Researcher: The target is a bacterial T9SS type A sorting domain-containing protein, or possibly one domain of it. The site is a face of beta strands and neighbouring loops.

The target sequence is MTYQFVPYACDSTWMITSTREIDKEKVKIYPNPTNEMVHIDGINTDVEYQLYSLSSQIIKQGTTTNKAIDLENAGFFILKVKVDGKWIIKSVVKIE

The starting nanobody is QVQLQESGGGLVQPGGSLRLSCAASGRISSNNPMSWFRQAPGKEREFVAVADSRYGILFYADSVQGRFTVSRDDAKNTVYLQMNSLKPEDTAVYYCAIVDFESEEDFNHYWGQGTQVTVSS

The two are predicted to dock like this:
């Protein structure tokens, strides 16, 4: 039973799962909910974004400033950010 | 490709309760926000509540906060709206909606046909 002592044998499934999902999970939106701005962690530079209402109406778009976005009004929004040529979709909430 | 079926509407007295259900068919994940909107005669459709299981977020319009509760059963792809302390102002057609993330790079909206809620004074 000593062969179960290989370095990764304790959690080979964990290693596979971690590899597959790391890029998506690296980009995080904080705080959520927020009472002011949302900040994007896991990016090196400012990125393009599009902010939508739940009714698919575009609210705001542009490039982040200091890796942050001012949501302006309270609400539930859908945020698209472009990281490494791909859009990533996140739900964000601003409270009063 | 996503179909939404609302149920549970009806006639109720002020102060009463109703529970709406909305079952989604098709390929839906817990990452897809499910929401309720309503439209009263002569008014614009307005947001009521949303449930987003990915972040554990429940969010409500101010007019229903504390009276309505949204919940989800992700195994059944179903969202619920528990409506308590109903008022005549809550009279409307209630619509279920879902945001479908097709490719994680874009999204679409799907709407149900609506269910009538009438609160008689």
């Amino acid at each position: 039973m000593t062969y179960q002592f290989v370095p990764y044998a304790c959690d080979s499934t964990w290693m596979i799962t971690s590899t597959r999902e790391i890029d998506k999970e690296k980009v995080k939106i904080y705080p959520n909910p927020t009472n002011e701005m949302v900040h994007i962690d896991g990016i090196n530079t400012d990125v393009e974004y599009q902010l939508y209402s739940l009714s698919s109406q575009i609210i705001k778009q542009g490039t982040t400033t200091n890796k942050a976005i001012d949501l302006e009004n309270a609400g539930f929004f859908i945020l698209k950010v472009k990281v490494d040529g791909k859009w990533i979709i996140k739900s964000v909430v601003k409270i009063e | 490709q996503v179909q939404l079926q609302e149920s549970g509407g009806g006639l109720v007295q002020p102060g009463g309760s109703l529970r709406l259900s909305c079952a989604a068919s098709g390929r839906i994940s817990s990452n897809n926000p499910m929401s309720w909107f309503r439209q009263a005669p002569g008014k614009e459709r307005e947001f009521v509540a949303v449930a987003d299981s990915r972040y554990g977020i429940l969010f409500y319009a101010d007019s229903v906060q504390g009276r309505f509760t949204v919940s989800r059963d992700d195994a059944k792809n179903t969202v619920y709206l528990q409506m308590n302390s109903l008022k005549p102002e809550d009279t409307a057609v209630y619509y279920c909606a879902i945001v479908d993330f097709e490719s994680e790079e874009d999204f679409n909206h799907y709407w149900g046909q609506g269910t009538q809620v009438t609160v008689s004074s």

Modeller: Numbering is sequential along each chain, with no antibody scheme. Every structure and outcome here is computed, not measured. Mutated residues belong to the binder, and the partners they touch to the target.

Researcher: The first round is H109Q in CDR3. His109 lies against Leu54, Ser55 and Ser56, hydrogen-bonding to Ser56 and the Leu54 backbone.

Modeller: It is predicted to strengthen binding and becomes the parent sequence. Gln109 keeps both hydrogen bonds and the Ser55 contact. A flexible amide may fit this polar loop more easily than a ring.

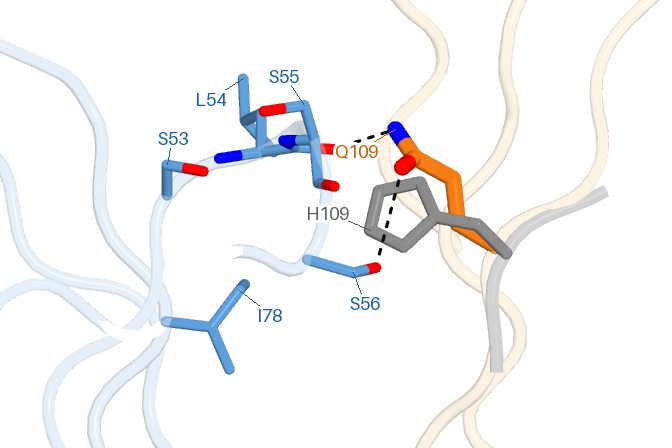
H109Q beside target Leu54, Ser55 and Ser56, with the old side chain gray, the new one orange and the target blue. Throughout, dashed lines are the polar contacts of just the one model drawn; a bond that most other predictions lack is treated as absent in the text.

Researcher: What about V99S with F107T, both in CDR3? Val99 grazes Leu54 and Ile78, while Phe107 rests on Tyr52, Ile78 and Lys80.

Modeller: A predicted loss. Both small polar replacements hardly reach the target, the binder shifts, and its Asp106 loses a salt bridge to Lys80. Losing hydrophobic bulk is the likely cause.

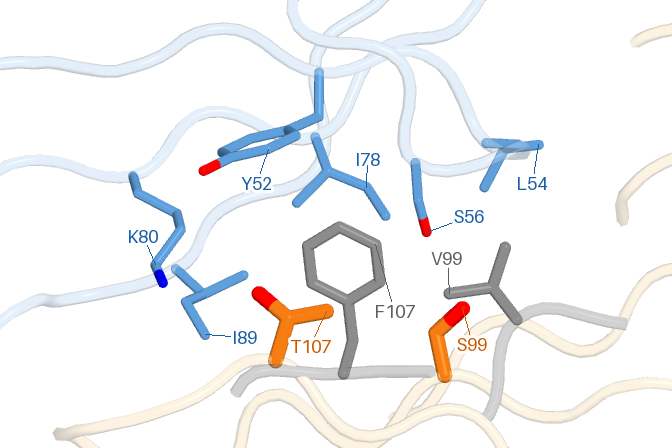
V99S and F107T near target Tyr52, Leu54, Ile78 and Lys80.

Researcher: And F107M with F59N? Phe59, in CDR2, touches Gly75 and Val93.

Modeller: The pair is predicted to bind worse. No reliable pose emerges, so contacts cannot explain it, though two aromatic rings go at once.

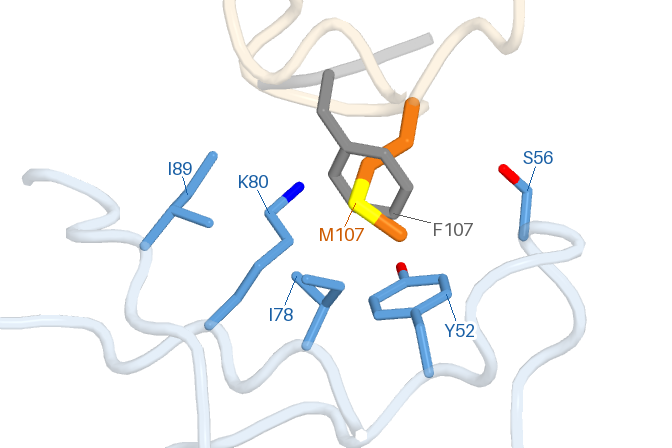
F107M with target Tyr52, Ile78 and Lys80.

Researcher: Suppose F107W comes with S35G, where CDR1's Ser35 just brushes Leu54?

Modeller: That is predicted to be deleterious. The pose is again too uncertain to interpret, and neither mutation can be singled out.

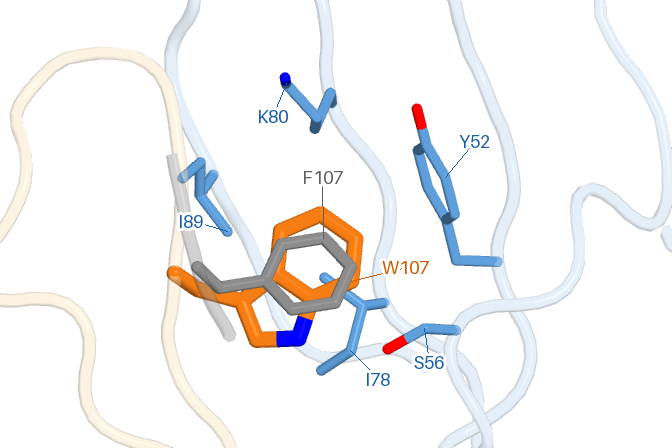
F107W with target Tyr52, Ile78 and Lys80.

Researcher: Next are I57R and F101L. Ile57 in CDR2 sits on Phe76 and Val93, and Phe101 in CDR3 on Ile89.

Modeller: A predicted gain, so both join the parent sequence. Arg57 hydrogen-bonds to Ser91, which the binder's Asp52 and Tyr55 release, and Leu101 settles against Ile78. Arginine's reach or leucine's nonpolar fit could be responsible.

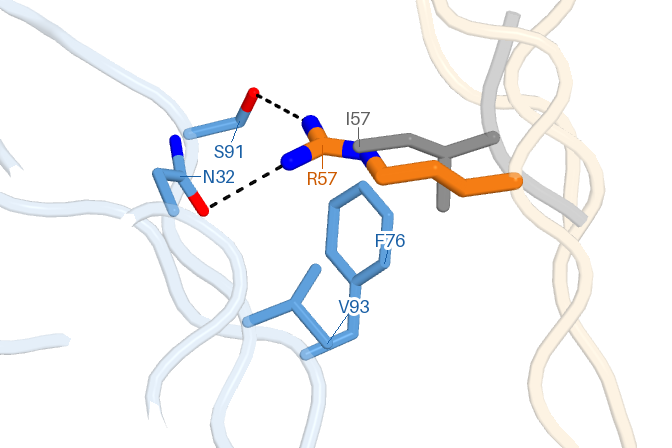
I57R among target Asn32, Phe76, Ser91 and Val93.

Researcher: How does F107L fare alone? The ring now touches Tyr52, Ser56, Ile78 and Lys80.

Modeller: It is predicted to be neutral, and Phe107 stays. Leucine covers much the same patch, trading Lys80 for Ile89. The binder's Asp52 regains its bond to Ser91, while its Asp106 loses the salt bridge. A ring appears dispensable here.

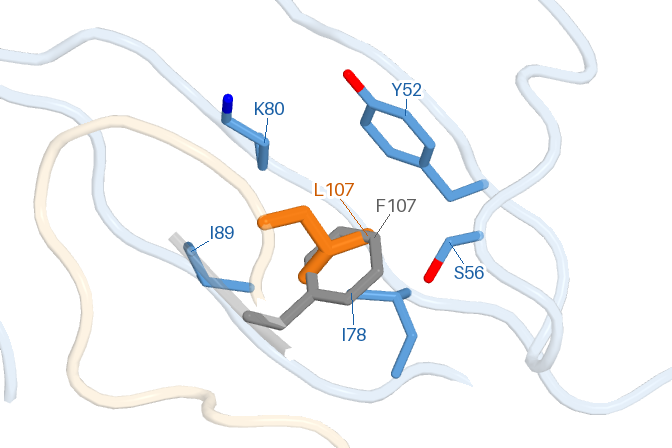
F107L against target Tyr52, Ser56, Ile78 and Ile89.

Researcher: What of P33D with R57E? CDR1's Pro33 lies on Phe76, and Arg57 bonds to Ser91.

Modeller: They are predicted to weaken binding greatly. Asp33 bonds to Ser91, but Glu57 finds no stable partner. The binder moves, pulling its Phe47 and Val50 off Leu54. Two added acids probably suit this largely nonpolar area poorly.

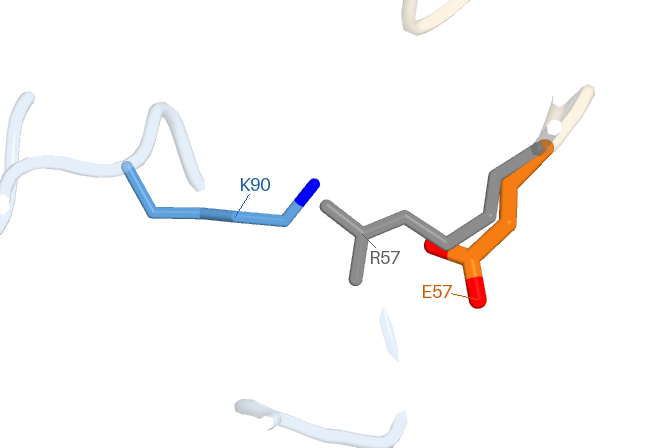
R57E and target Lys90, with the old binder overlaid on the new pose.

Researcher: And L101R, replacing the leucine that touches Ile78?

Modeller: It is predicted to bind worse. Arg101 hydrogen-bonds to the Ile89 backbone, but the pose shifts and the binder's Phe107 leaves Ser56. One bond may not repay placing a charge beside isoleucines.

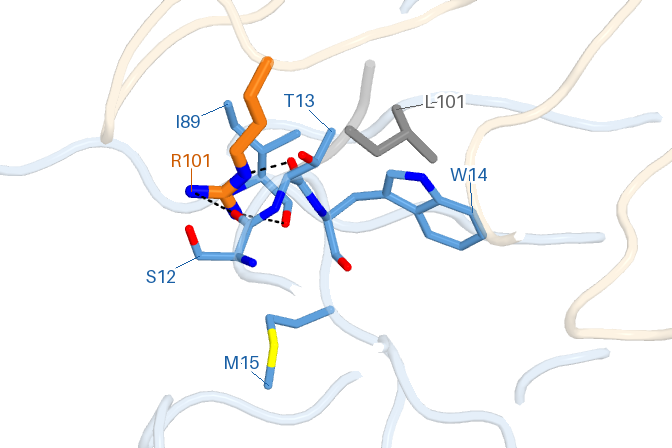
L101R near target Trp14, Met15 and Ile89, with the old binder overlaid on the new pose.

Researcher: Now P33L with E105Q. Pro33 still touches Phe76, while CDR3's Glu105 rests on Lys86 and bonds to the Trp87 backbone.

Modeller: These are predicted to be beneficial and are carried forward. Leu33 reaches both Phe76 and Ser91, and Gln105 keeps the old contacts. The binder's Arg54 and Glu102 gain salt bridges to Glu25 and Lys24, respectively. Fuller packing may seat the binder better.

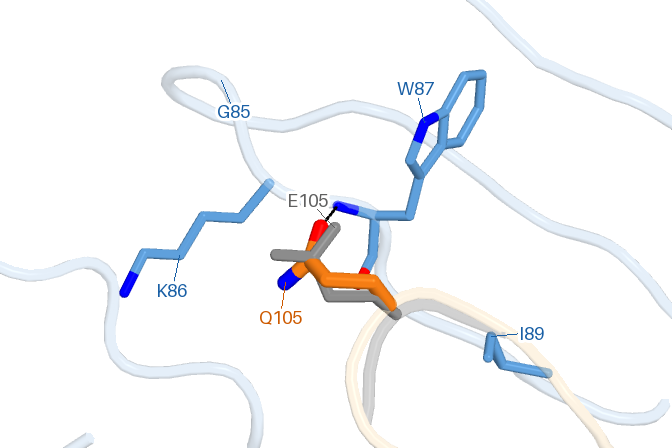
E105Q beside target Lys86 and Trp87.

Researcher: What about L33F and L101Y? Leu33 has those two contacts, and Leu101 only skims Ile78, Ile89 and Ser91.

Modeller: A large predicted loss. Phe33 adds Ile78 and Tyr101 lies on Ile89, yet both new salt bridges disappear. The two rings together may be too bulky for that seating.

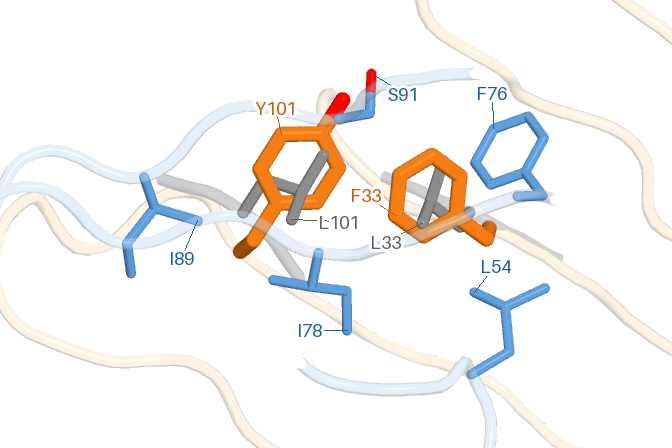
L33F and L101Y with target Phe76, Ile78, Ile89 and Ser91.

Researcher: And Q105E alone, restoring the acid beside Lys86 and Trp87?

Modeller: Predicted binding is essentially unchanged, so Gln105 remains. The contacts are the same, suggesting that charge matters little here and that P33L drove the earlier gain.

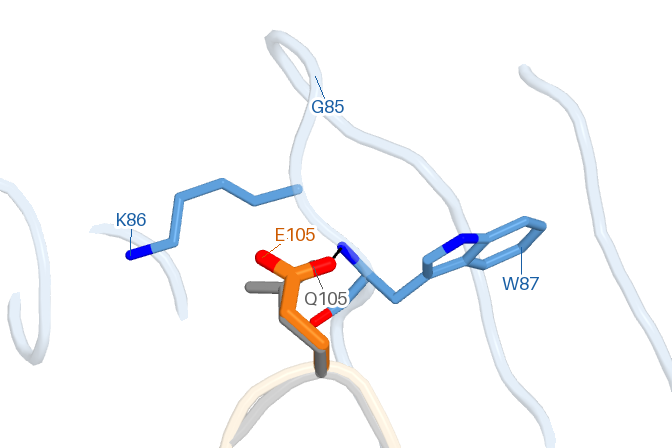
Q105E beside target Gly85, Lys86 and Trp87.

Researcher: Take L33V with R57G. Leu33 touches Phe76 and Ser91, while Arg57 now bonds to Asn32 and Ser91 and leans on Val93.

Modeller: The combination is predicted to weaken binding. Val33 keeps only Phe76, Gly57 holds nothing, and the bridge to target Lys24 goes. Side-chain reach probably matters at one or both positions.

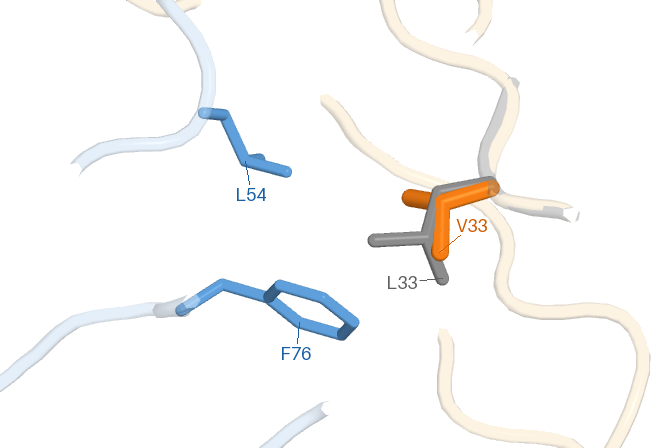
L33V near target Leu54 and Phe76, with the old binder overlaid on the new pose.

Researcher: What about Y55K and L101E? CDR2's Tyr55 has no lasting contact, and Leu101 lightly touches Ile78, Ile89 and Ser91.

Modeller: That design is predicted to bind far worse. Neither replacement engages the target, and the bridges to its Lys24 and Glu25 vanish. As with arginine, a charge at binder position 101 may be unwelcome, though Y55K could contribute.

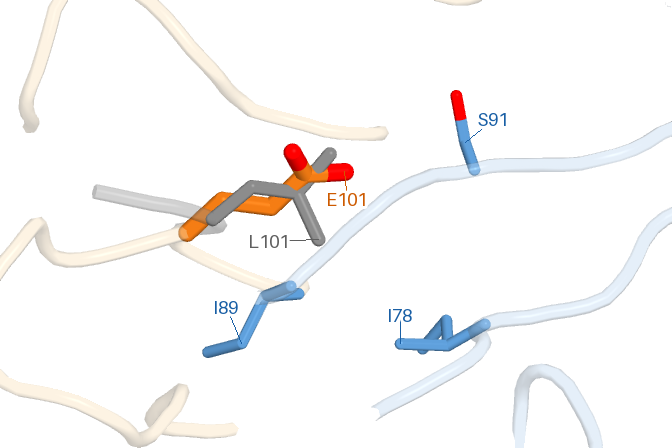
L101E with target Ile78, Ile89 and Ser91.

Researcher: And D106Y, at the CDR3 aspartate that pairs with Lys80?

Modeller: It is predicted to be strongly deleterious. Tyr106 finds no steady partner and the binder shifts, its Gln105 leaving Lys86 and Trp87 and its Phe107 leaving Ile89. The bulky ring may disturb the whole loop.

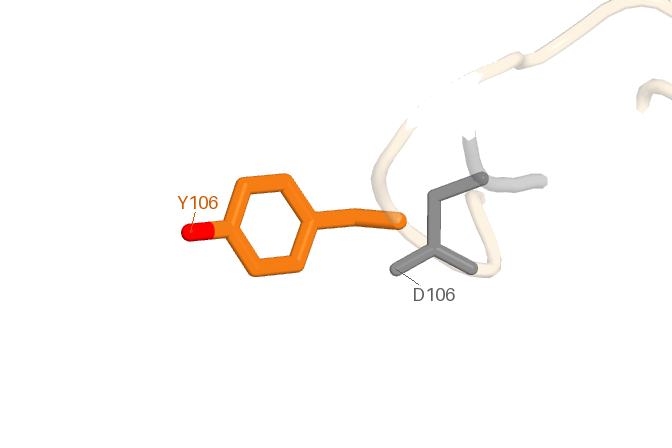
D106Y, with the old binder overlaid on the new pose.

Researcher: How about D106Q at that same salt bridge, plus V99I, where Val99 touches Ile78?

Modeller: No clear gain or loss is predicted, and the parent sequence stands. Ile99 adds Leu54, Gln106 only grazes Lys80 and Ile89, and the binder's Gln105 backbone bonds to Lys80. The bridge seems replaceable, at least with these compensating contacts.

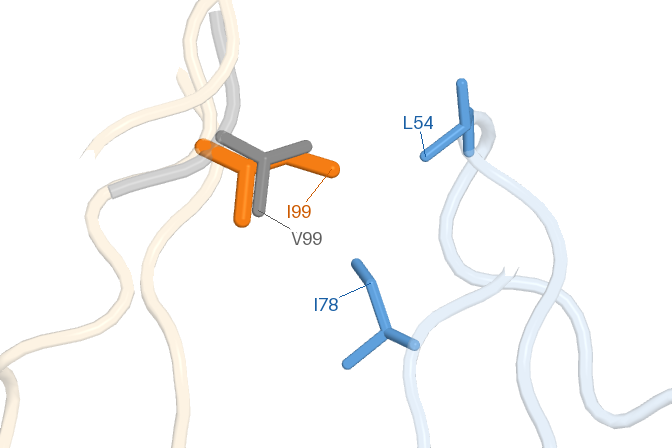
V99I against target Leu54 and Ile78.

Researcher: Next, D52E with Q105E. CDR2's Asp52 touches Phe76, and Gln105 holds Lys86 and Trp87.

Modeller: They are predicted to strengthen binding, and both are kept. Glu52 stays on Phe76 and hydrogen-bonds to Ser91, which the binder's Leu33 relinquishes. Glu105 keeps the same contacts. Since Q105E alone is predicted to be neutral, the longer acid at 52 probably deserves the credit.

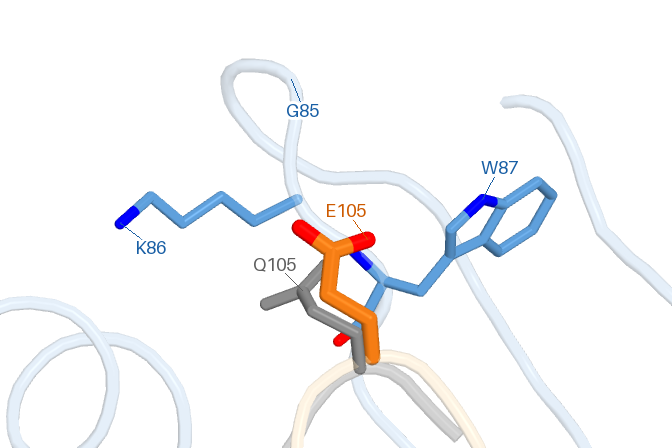
Q105E next to target Lys86 and Trp87.

Researcher: And R54G with V99I? Arg54 in CDR2 pairs with Glu25, and Val99 touches Ile78.

Modeller: The pair is predicted to be neutral and is not adopted. Gly54 loses the bridge, while Ile99 again adds Leu54. The effects may cancel, or both may be small.

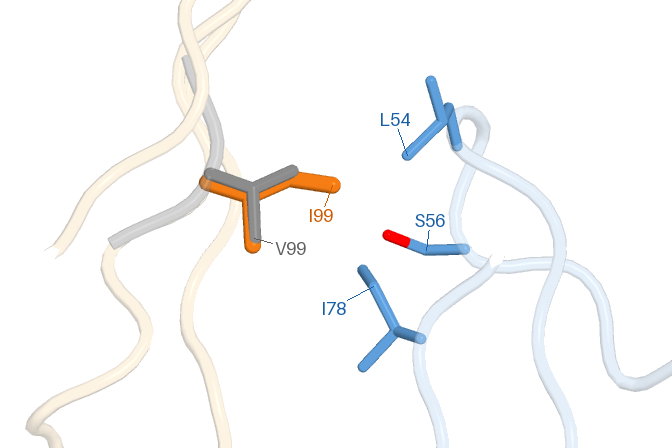
V99I near target Leu54, Ser56 and Ile78.

Researcher: Which design is best overall?

Modeller: The one carrying P33L, D52E, I57R, F101L and H109Q. It is predicted to bind far better than the start, with a confidently modelled interface.

Its sequence is QVQLQESGGGLVQPGGSLRLSCAASGRISSNNLMSWFRQAPGKEREFVAVAESRYGRLFYADSVQGRFTVSRDDAKNTVYLQMNSLKPEDTAVYYCAIVDLESEEDFNQYWGQGTQVTVSS

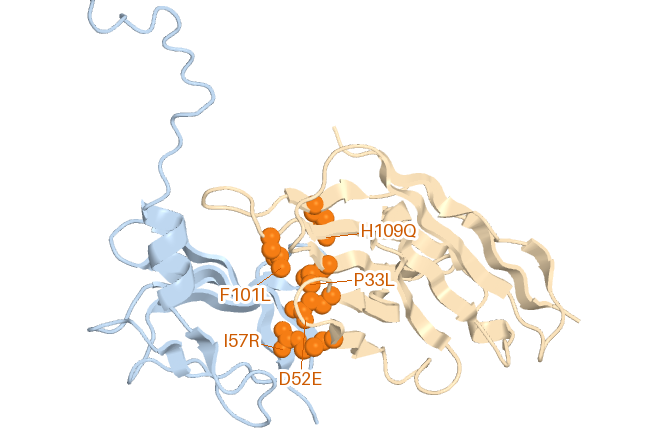
The final complex, with the target pale blue, the binder pale orange and side chains that differ from the start as orange spheres.

Researcher: What does this target want from a binder?

Modeller: The predictions favor nonpolar cover for its Leu54, Phe76 and Ile78, supplied by the binder's Leu33, Phe37, Phe47, Val50, Phe59, Val99 and Leu101. Binder position 107 suits phenylalanine or leucine against target Tyr52 and Ile78.

Around that core they favor long polar side chains: Glu52 and Arg57 reaching target Ser91, Gln109 bonding to the target's Leu54–Ser56 loop, and glutamate or glutamine at 105 meeting the target's Trp87 backbone. Binder Arg54, Glu102 and Asp106 add salt bridges, though those from 54 and 106 can be traded away.

They disfavor arginine at binder position 101 and tyrosine at 106. On evidence from paired mutations only, also avoid acids or shorter side chains at 33 and 57, rings at both 33 and 101, an acid at 101, and small polar residues at 99 and 107.